# Side-chain preferences of a nanobody against a VapC toxin

The target is a bacterial VapC family toxin from a type II toxin-antitoxin system. The site considered here is a largely helical surface with adjoining loops. The binder is a 113-residue nanobody with three variable loops, CDR1 to CDR3.

Target sequence: MKTIAIDASVVLKWYLDDESHGSEALTLLNSFVANEIELVAPALLEYEVISGLIIAQRRGRIPEPTLADAISAFQALNIRMEDISALGLRILFYSKKYDRSAYDAAYLAVAEQVKADFITADRALYNAVHNDLNWVKLIQA

Starting nanobody: QVQLVESGGGLVQPGRSLRLSCAASGYTFSVLSFAWYRQAPGKQRELVASITIVGITYYADSVKGRFTISRDNGKNTVYLQMNSLKPEDTAVYYCNVKGSNYWGQGTQVTVSS

A model of the two together, with the target as the first chain:
Amino acid sequence: MKTIAIDASVVLKWYLDDESHGSEALTLLNSFVANEIELVAPALLEYEVISGLIIAQRRGRIPEPTLADAISAFQALNIRMEDISALGLRILFYSKKYDRSAYDAAYLAVAEQVKADFITADRALYNAVHNDLNWVKLIQA
Amino acid sequence: QVQLVESGGGLVQPGRSLRLSCAASGYTFSVLSFAWYRQAPGKQRELVASITIVGITYYADSVKGRFTISRDNGKNTVYLQMNSLKPEDTAVYYCNVKGSNYWGQGTQVTVSS
């Protein structure tokens, strides 16, 4: 079973439908729910998804009663969360080399550790690294 | 494995209403996004409406204001309320897990005098 690393930009596409590329992100979700792939991320993912959903609700993108449903649906997926405690120097390396935050670098370091492709909808992150890191893929944003 | 069963189609006069249902079984319904598509004879299947797990909806321009998609997570069912039906709405309507190859078998809607 193939393991794929994802970040919050992909997860938020599942809930905050964007017609231009929502079907690519939904394909990953559907494959995961069907047990065709495994998904992995640093535990930071849960914080970033919840924060993104709260912001979307505050800006009127989703109704308040559905916010709790979205958070519960995300948590029910039980995406594999990787511990970064042994990855500090890899996080530092990626952060310095590509001029990215430690948060972005944590996703890169986890994907590297588990030897997984990393799929993101964050074009800035993709553009910063994809020439060197062929395992980083973009879902169109 | 997800199974989708559409119902509620039929023959109706122009201007009348129908409500389509799509009963889903298998995976956890509440984590999936759904769509209604339709296909008229000799035409390509087209997206009619979709709904995300948080209730964000999309409608094709041809049905906007007349059709309403909704979901009931407690009944594992997606609905399409079709008001002010026109002859051009005649088609087989399909329920789909959005972004997947999971389709129902379809239900026929015919709008004619």
């Amino acid at each position: 079973m193939k393991t794929i690393a994802i970040d919050a930009s992909v997860v938020l596409k599942w809930y905050l439908d964007d017609e231009s590329h929502g079907s690519e992100a939904l394909t990953l979700l559907n494959s995961f729910v069907a047990n065709e792939i495994e998904l992995v991320a640093p535990a930071l993912l849960e914080y970033e998804v919840i924060s993104g959903l709260i912001i979307a609700q505050r800006r009127g993108r989703i109704p308040e009663p559905t916010l709790a449903d979205a958070i519960s649906a995300f948590q029910a997926l039980n995406i594999r969360m990787e511990d970064i405690s042994a990855l500090g120097l890899r996080i530092l390396f990626y952060s310095k080399k590509y001029d990215r935050s430690a948060y972005d670098a944590a996703y890169l370091a986890v994907a590297e550790q588990v030897k997984a492709d990393f799929i993101t909808a964050d074009r800035a992150l993709y553009n910063a690294v994809h020439n060197d890191l062929n395992w980083v893929k973009l879902i169109q944003a | 494995q997800v199974q989708l069963v559409e119902s509620g189609g039929g023959l109706v006069q122009p201007g009348r209403s129908l409500r389509l249902s799509c009963a889903a079984s298998g995976y956890t319904f509440s984590v999936l996004s759904f769509a209604w598509y339709r296909q008229a004879p000799g035409k390509q299947r087209e997206l009619v409406a979709s709904i995300t797990i948080v209730g964000i909806t999309y409608y094709a321009d041809s049905v906007k204001g007349r059709f309403t998609i909704s979901r009931d997570n407690g009944k594992n069912t997606v609905y399409l309320q079709m008001n002010s039906l026109k002859p051009e709405d005649t088609a087989v309507y399909y329920c789909n897990v959005k972004g997947s190859n999971y389709w129902g078998q379809g239900t026929q809607v015919t709008v004619s005098s």

All structures and effects on binding come from computation, and none is measured. Residues are numbered sequentially along each chain, without an antibody numbering scheme. Each trial mutates the incumbent, the best design so far, and is compared with it. The first incumbent is the starting nanobody, which cannot be reliably placed on the target.

## CDR2 and its neighbouring loops

In trial 1, the predicted affinity of the CDR2 variant p.Ile56Leu stays level with the incumbent's. One branched hydrophobic side chain replaces another, the binding mode remains unresolved, and the mutation is dropped.

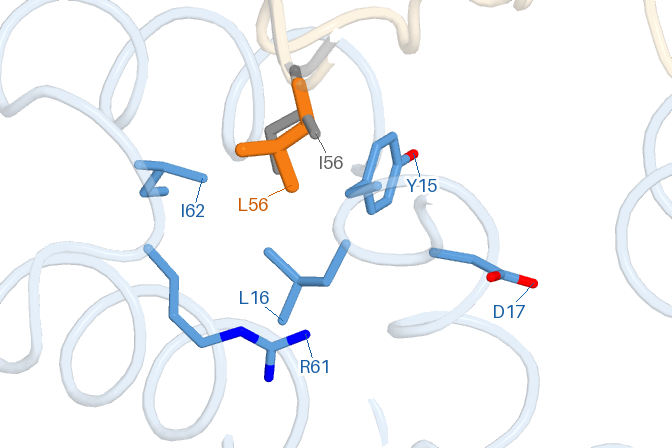
Binder mutation p.Ile56Leu near target Tyr15, Asp17 and Ile62, with the old side chain gray, the new one orange and target residues blue. In every panel, a dashed line is a polar contact in that particular model; the text follows the consensus of the predictions, so the two can differ.

If the binder undergoes p.Ile53Leu and p.Ile56Phe in CDR2 and p.Lys98Asn in CDR3 (trial 2), the complex is predicted to form less readily. Neither design has dependable contacts that could explain this, and the set is discarded.

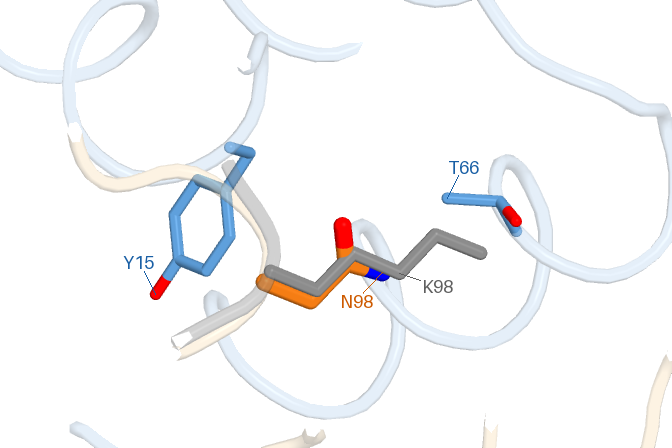
p.Lys98Asn with target Tyr15 and Thr66, the old binder superposed on the new pose.

For the CDR1 variant p.Ser33Met (trial 3), modelled affinity holds steady. The longer, nonpolar methionine reaches target Leu26, but this contact brings no clear advantage and the serine stays.

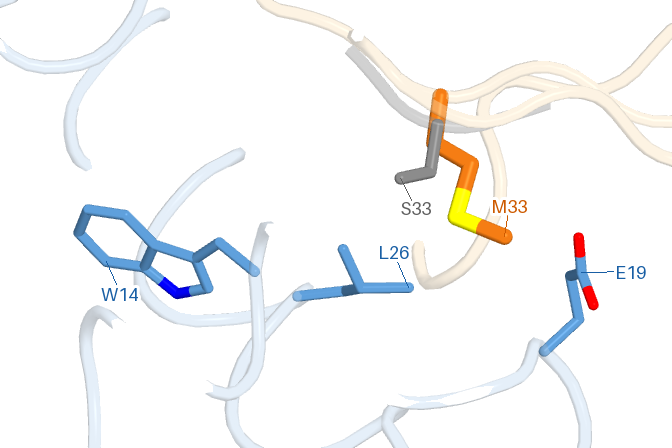
p.Ser33Met with target Trp14, Glu19 and Leu26.

In trial 4, the computed effect on binding of p.Ile53Tyr in CDR2 with p.Tyr102Thr in CDR3 is negative. One loop gains an aromatic ring and the other loses one, but the uncertain placement leaves the cause unknown. Neither is kept.

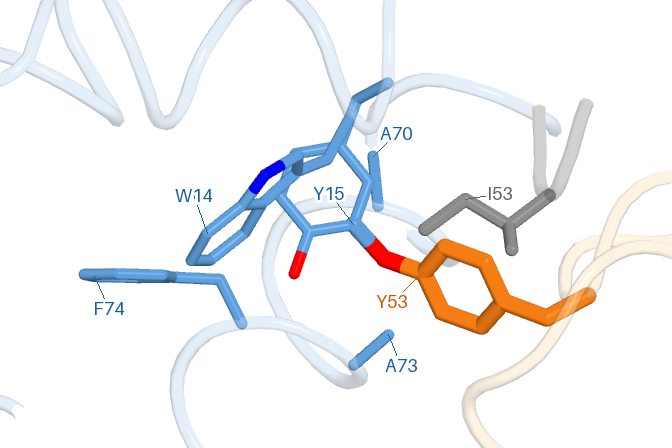
p.Ile53Tyr with target Trp14, Tyr15 and Phe74.

If p.Thr52Pro is introduced into CDR2 (trial 5), binding is expected to stay about the same. Proline restricts the backbone, yet no definite binding mode emerges, and the starting design remains the incumbent.

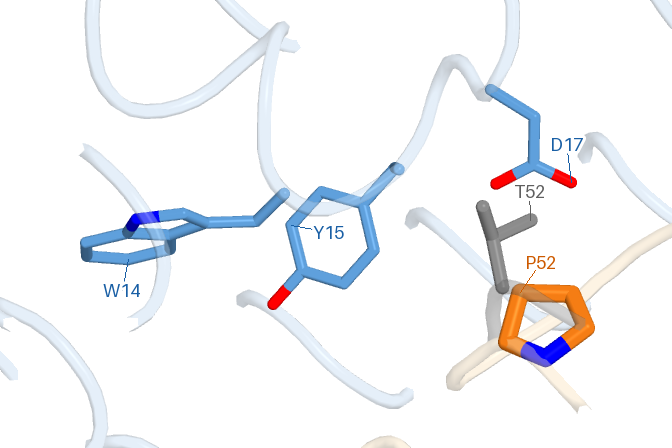
p.Thr52Pro with target Trp14, Tyr15 and Asp17.

## The CDR2 and CDR3 faces

Trial 6 combines p.Ile56Phe and p.Tyr58Arg in CDR2 with p.Gly99Phe in CDR3, and the variant is predicted to bind more tightly than the incumbent. A defined interface now appears. Binder Phe56 lies against target Asp17, Ile62 and Pro63, while binder Arg58 forms a salt bridge with that same aspartate. Binder Phe99 covers target Ser23 and Leu26, with backbone hydrogen bonds to target Thr27 and Asn30. Charge pairing and nonpolar burial plausibly anchor the two loops, although no single mutation can be credited. All three are carried forward.

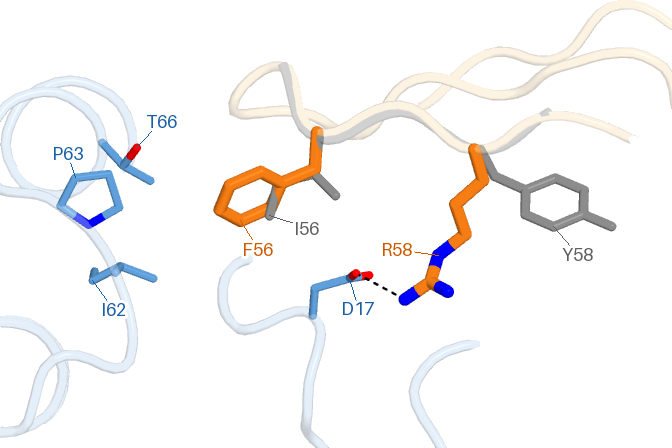
p.Ile56Phe and p.Tyr58Arg with target Asp17, Ile62 and Pro63, the old binder superposed on the new pose.

In trial 7, the modelled affinity of the p.Phe56Ile, p.Val97Asp and p.Phe99Arg variant sinks far below the incumbent's. Both recently added rings are removed, and a carboxylate replaces the CDR3 valine that grazes target Asn30. The binding mode becomes uncertain again, perhaps because charges suit these partly nonpolar surroundings poorly. The set is rejected.

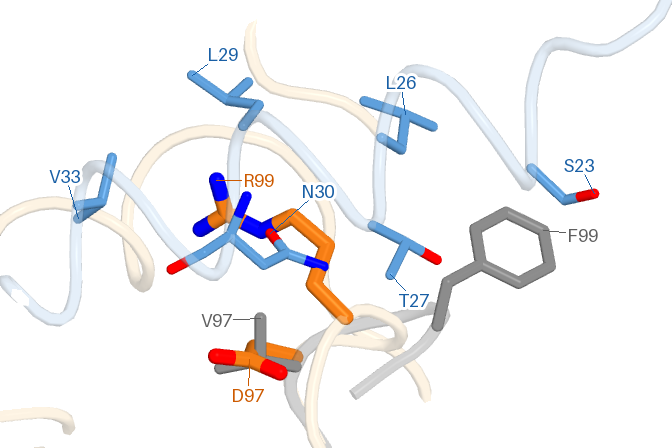
p.Phe99Arg and p.Val97Asp near target Ser23, Leu26 and Asn30, superposed on the earlier pose.

If CDR3 undergoes p.Tyr102Trp (trial 8), the complex is expected to form more readily. The tyrosine rests on target Ala34 and hydrogen-bonds to target Glu36, whereas tryptophan keeps only the alanine contact. Broader coverage by the indole ring apparently outweighs the lost hydrogen bond, and the mutation is retained.

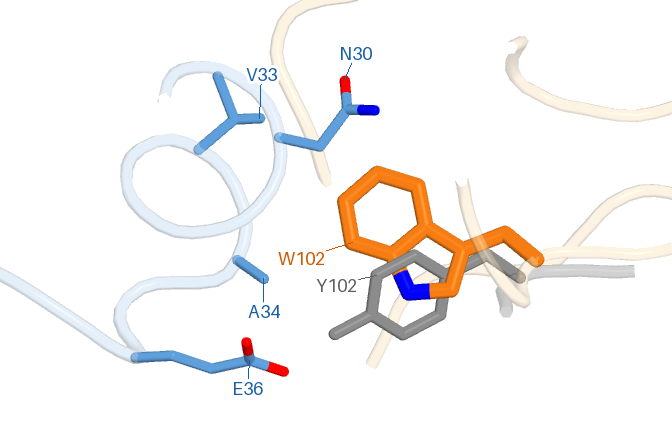
p.Tyr102Trp with target Asn30, Val33, Ala34 and Glu36.

For the variant with p.Val54Tyr in CDR2 and p.Val97Gln in CDR3 (trial 9), predicted affinity declines sharply. The incumbent's Val54 fits against target Thr66 and Ala70, but the variant cannot be placed reliably. Tyrosine may crowd that helix, or glutamine may disturb CDR3. Both are discarded.

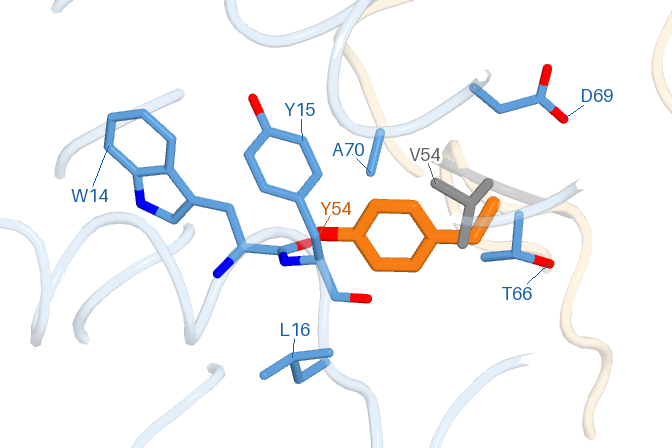
p.Val54Tyr near target Thr66, Asp69 and Ala70, superposed on the earlier pose.

In trial 10, the computed effect of p.Ser33Asp, p.Arg58Gly and p.Val97Asn is strongly negative. Glycine cannot form the salt bridge to target Asp17, aspartate brings charge beside target Leu26, and binder position 97 again turns polar. Any of these could account for the loss of a defined binding mode, and none is kept.

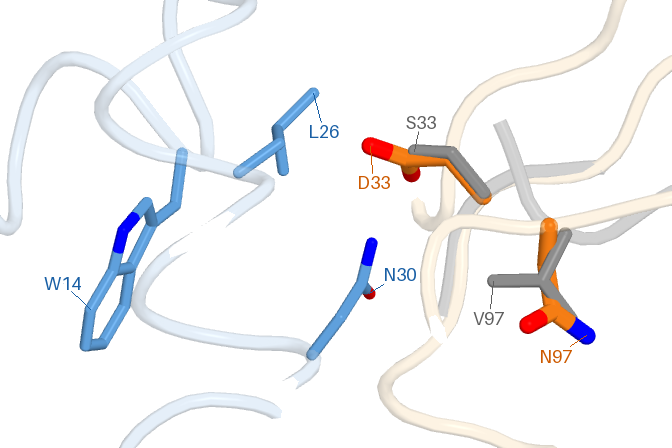
p.Ser33Asp and p.Val97Asn near target Trp14, Leu26 and Asn30, superposed on the earlier pose.

## CDR1 and the surrounding interface

If p.Thr28Ile is introduced into CDR1 (trial 11), binding is predicted to improve. Threonine has no consistent partner, whereas isoleucine meets target Ala76, probably extending the hydrophobic interface. Binder Ser100 also gains contact with target Asn30. This variant becomes the incumbent.

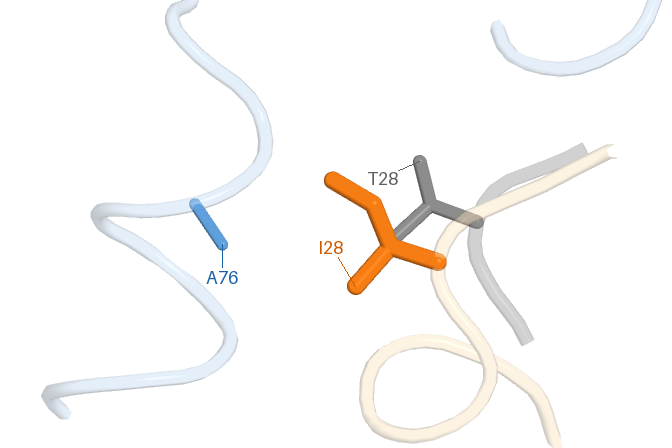
p.Thr28Ile with target Ala76.

The CDR1 variant p.Tyr27Phe of trial 12 is modelled as binding less tightly than the incumbent. Either ring lies against target Val33, but binder Trp102 loses its own contact with that valine. The cost of removing the hydroxyl may therefore be indirect. The mutation is set aside.

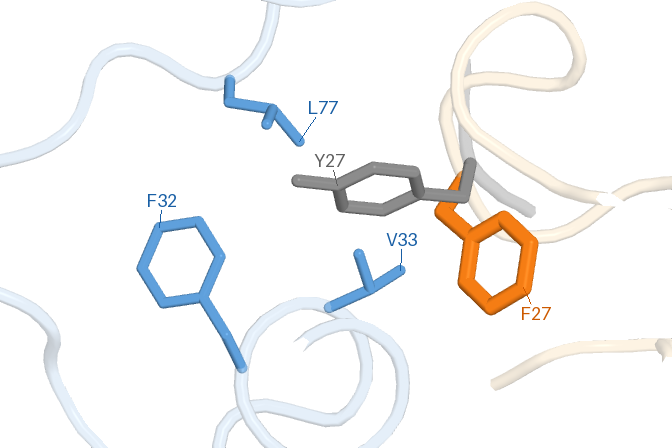
p.Tyr27Phe with target Phe32, Val33 and Leu77.

In trial 13, the predicted affinity of the CDR2 variant p.Phe56Leu stays level. Leucine keeps target Pro63 but gives up target Asp17 and Ile62, while binder Thr52 picks up contact with the aspartate. An aromatic ring thus seems dispensable here, although the incumbent is unchanged.

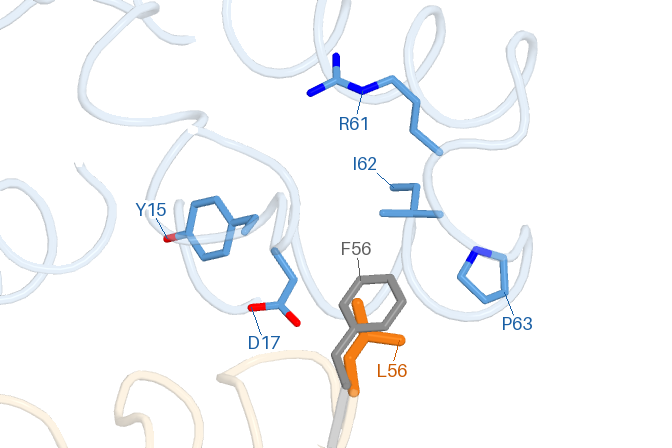
p.Phe56Leu with target Asp17, Ile62 and Pro63.

If the binder undergoes p.Tyr27Phe, p.Ser33Met and p.Phe56Leu together (trial 14), the complex is predicted to form more readily. Binder Phe27 only brushes target Val33, and Met33, like the serine before it, only brushes target Leu26. Binder Leu56 retains just target Pro63, and binder Trp102 loses target Asn30. These contacts do not explain the gain. None of the three helps when tried alone, although methionine is tested alone only in the starting design, so context seems to matter. All are carried forward.

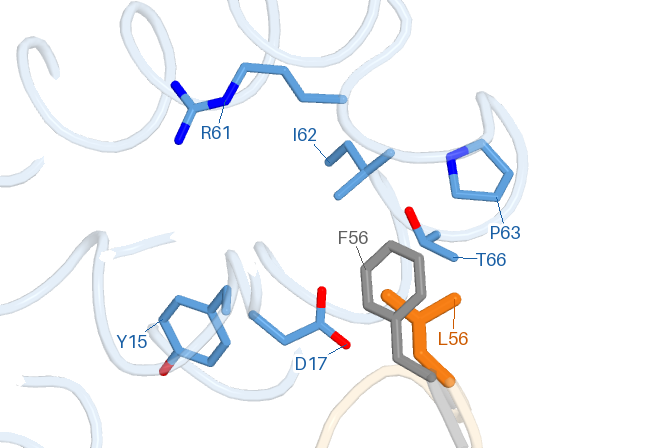
p.Phe56Leu with target Asp17, Ile62, Pro63 and Thr66.

For the variant with p.Phe34Tyr in CDR1 and p.Lys98Ser in CDR3 (trial 15), computed affinity improves. Neither ring at binder position 34 steadily engages the target, and position 98 keeps its backbone hydrogen bond to target Asn30, which needs no lysine side chain. Elsewhere, binder Leu32 gains target Leu29 while binder Ser100 loses target Asn30. The benefit may come from a subtle reseating of the loops, and both mutations are retained.

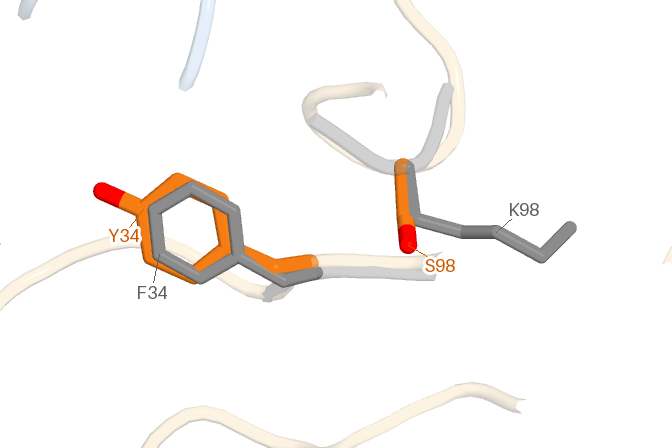
p.Lys98Ser and p.Phe34Tyr, with no target residue near enough to be drawn.

## CDR2 and CDR1 along the target helices

In trial 16, the predicted effect of p.Phe27Tyr and p.Leu32Met in CDR1 with p.Thr52His in CDR2 is strongly negative. Where threonine only skims target Asp17, histidine contacts both it and Tyr15, and hydrogen-bonds to the backbone of target Trp14. However, binder Met32 keeps target Val33 without Leu29, and binder Val54 loses target Asp69. Binder position 27 stays marginal. The new contacts may come at the expense of the neighbouring fit, and the set is rejected.

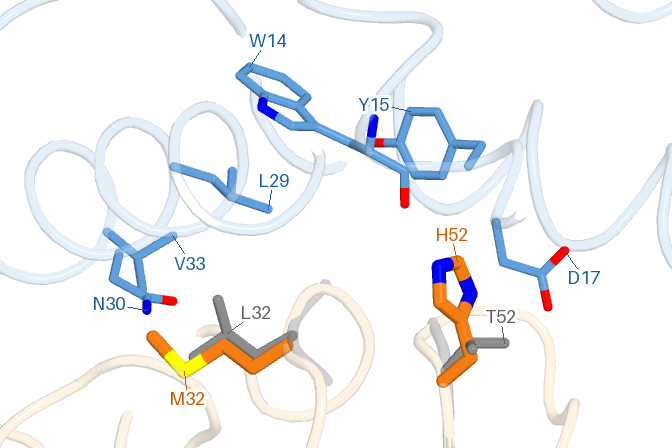
p.Leu32Met and p.Thr52His with target Trp14, Tyr15, Asp17, Leu29 and Val33.

If p.Ile53Lys, p.Val54Ile and p.Val97Gln are introduced (trial 17), binding is expected to weaken greatly. In the incumbent, Ile53 sits against target Trp14 and Tyr15, and Val54 against target Thr66, Asp69 and Ala70. The variant has no dependable placement. Lysine may be costly to bury in that aromatic patch, but added bulk at position 54 and another polar residue at 97 are also candidates. None is kept.

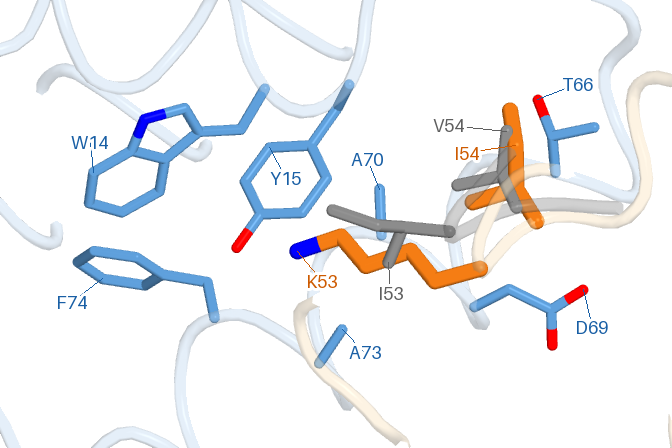
p.Ile53Lys and p.Val54Ile near target Trp14, Tyr15, Thr66 and Ala70, superposed on the earlier pose.

Trial 18 combines p.Thr52Tyr, p.Val54Ala and p.Arg58Thr in CDR2, and the variant is predicted to bind less tightly. Binder Tyr52 meets target Trp14 and Asp17, Ala54 keeps the valine's partners, and Leu56 gains target Asp17 and Thr66. However, threonine forfeits the salt bridge, and binder Val31 and Leu32 lose target Ala73 and Leu29, respectively. These losses probably outweigh the gains, and the incumbent stands.

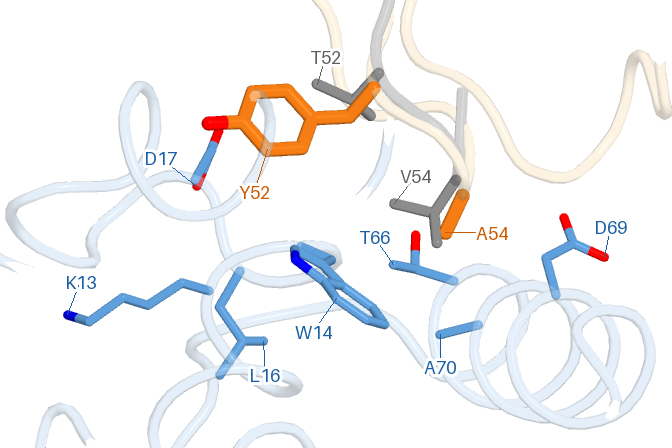
p.Val54Ala and p.Thr52Tyr with target Trp14, Asp17, Thr66 and Ala70.

## What the target asks of a binder

The best design comes from trial 15. It has a confidently modelled interface and is predicted to bind far better than the start. It carries p.Tyr27Phe, p.Thr28Ile, p.Ser33Met, p.Phe34Tyr, p.Ile56Leu, p.Tyr58Arg, p.Lys98Ser, p.Gly99Phe and p.Tyr102Trp.

Final nanobody: QVQLVESGGGLVQPGRSLRLSCAASGFIFSVLMYAWYRQAPGKQRELVASITIVGLTRYADSVKGRFTISRDNGKNTVYLQMNSLKPEDTAVYYCNVSFSNWWGQGTQVTVSS

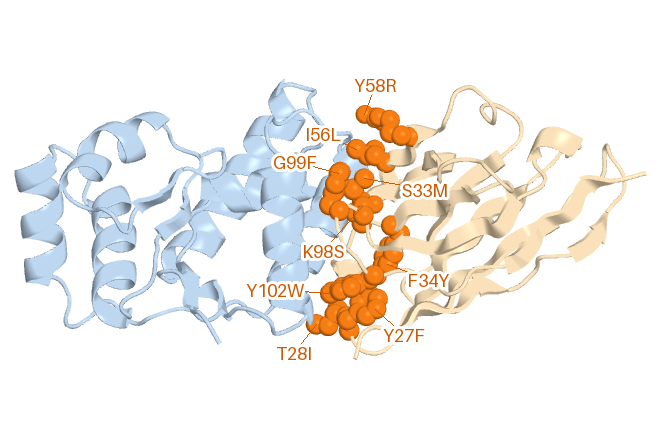
The final complex, with the target pale blue, the binder pale orange and side chains that differ from the start as orange spheres.

The predictions favor a mainly hydrophobic interface with one salt bridge. In CDR1, aliphatic Val31 covers target Val33, Ala73 and Leu77, and Leu32 covers target Leu29 and Val33, with isoleucine preferred to threonine at binder position 28. In CDR2, Ile53 suits target Trp14 and Tyr15, compact Val54 fits the helix bearing target Thr66 and Ala70, leucine or phenylalanine at 56 meets target Pro63, and Arg58 pairs with target Asp17. In CDR3, aromatic Phe99 covers target Ser23 and Leu26, Trp102 covers target Ala34, and the backbone of residues 98 and 99 hydrogen-bonds to target Asn30.

The predictions disfavor removing Arg58, replacing Val97 with a polar residue, placing charge at binder position 33, 53 or 99, and enlarging position 54. They also disfavor histidine or tyrosine at binder position 52, despite the added contacts. Each of these cautions rests on combined mutations, so the individual costs remain uncertain.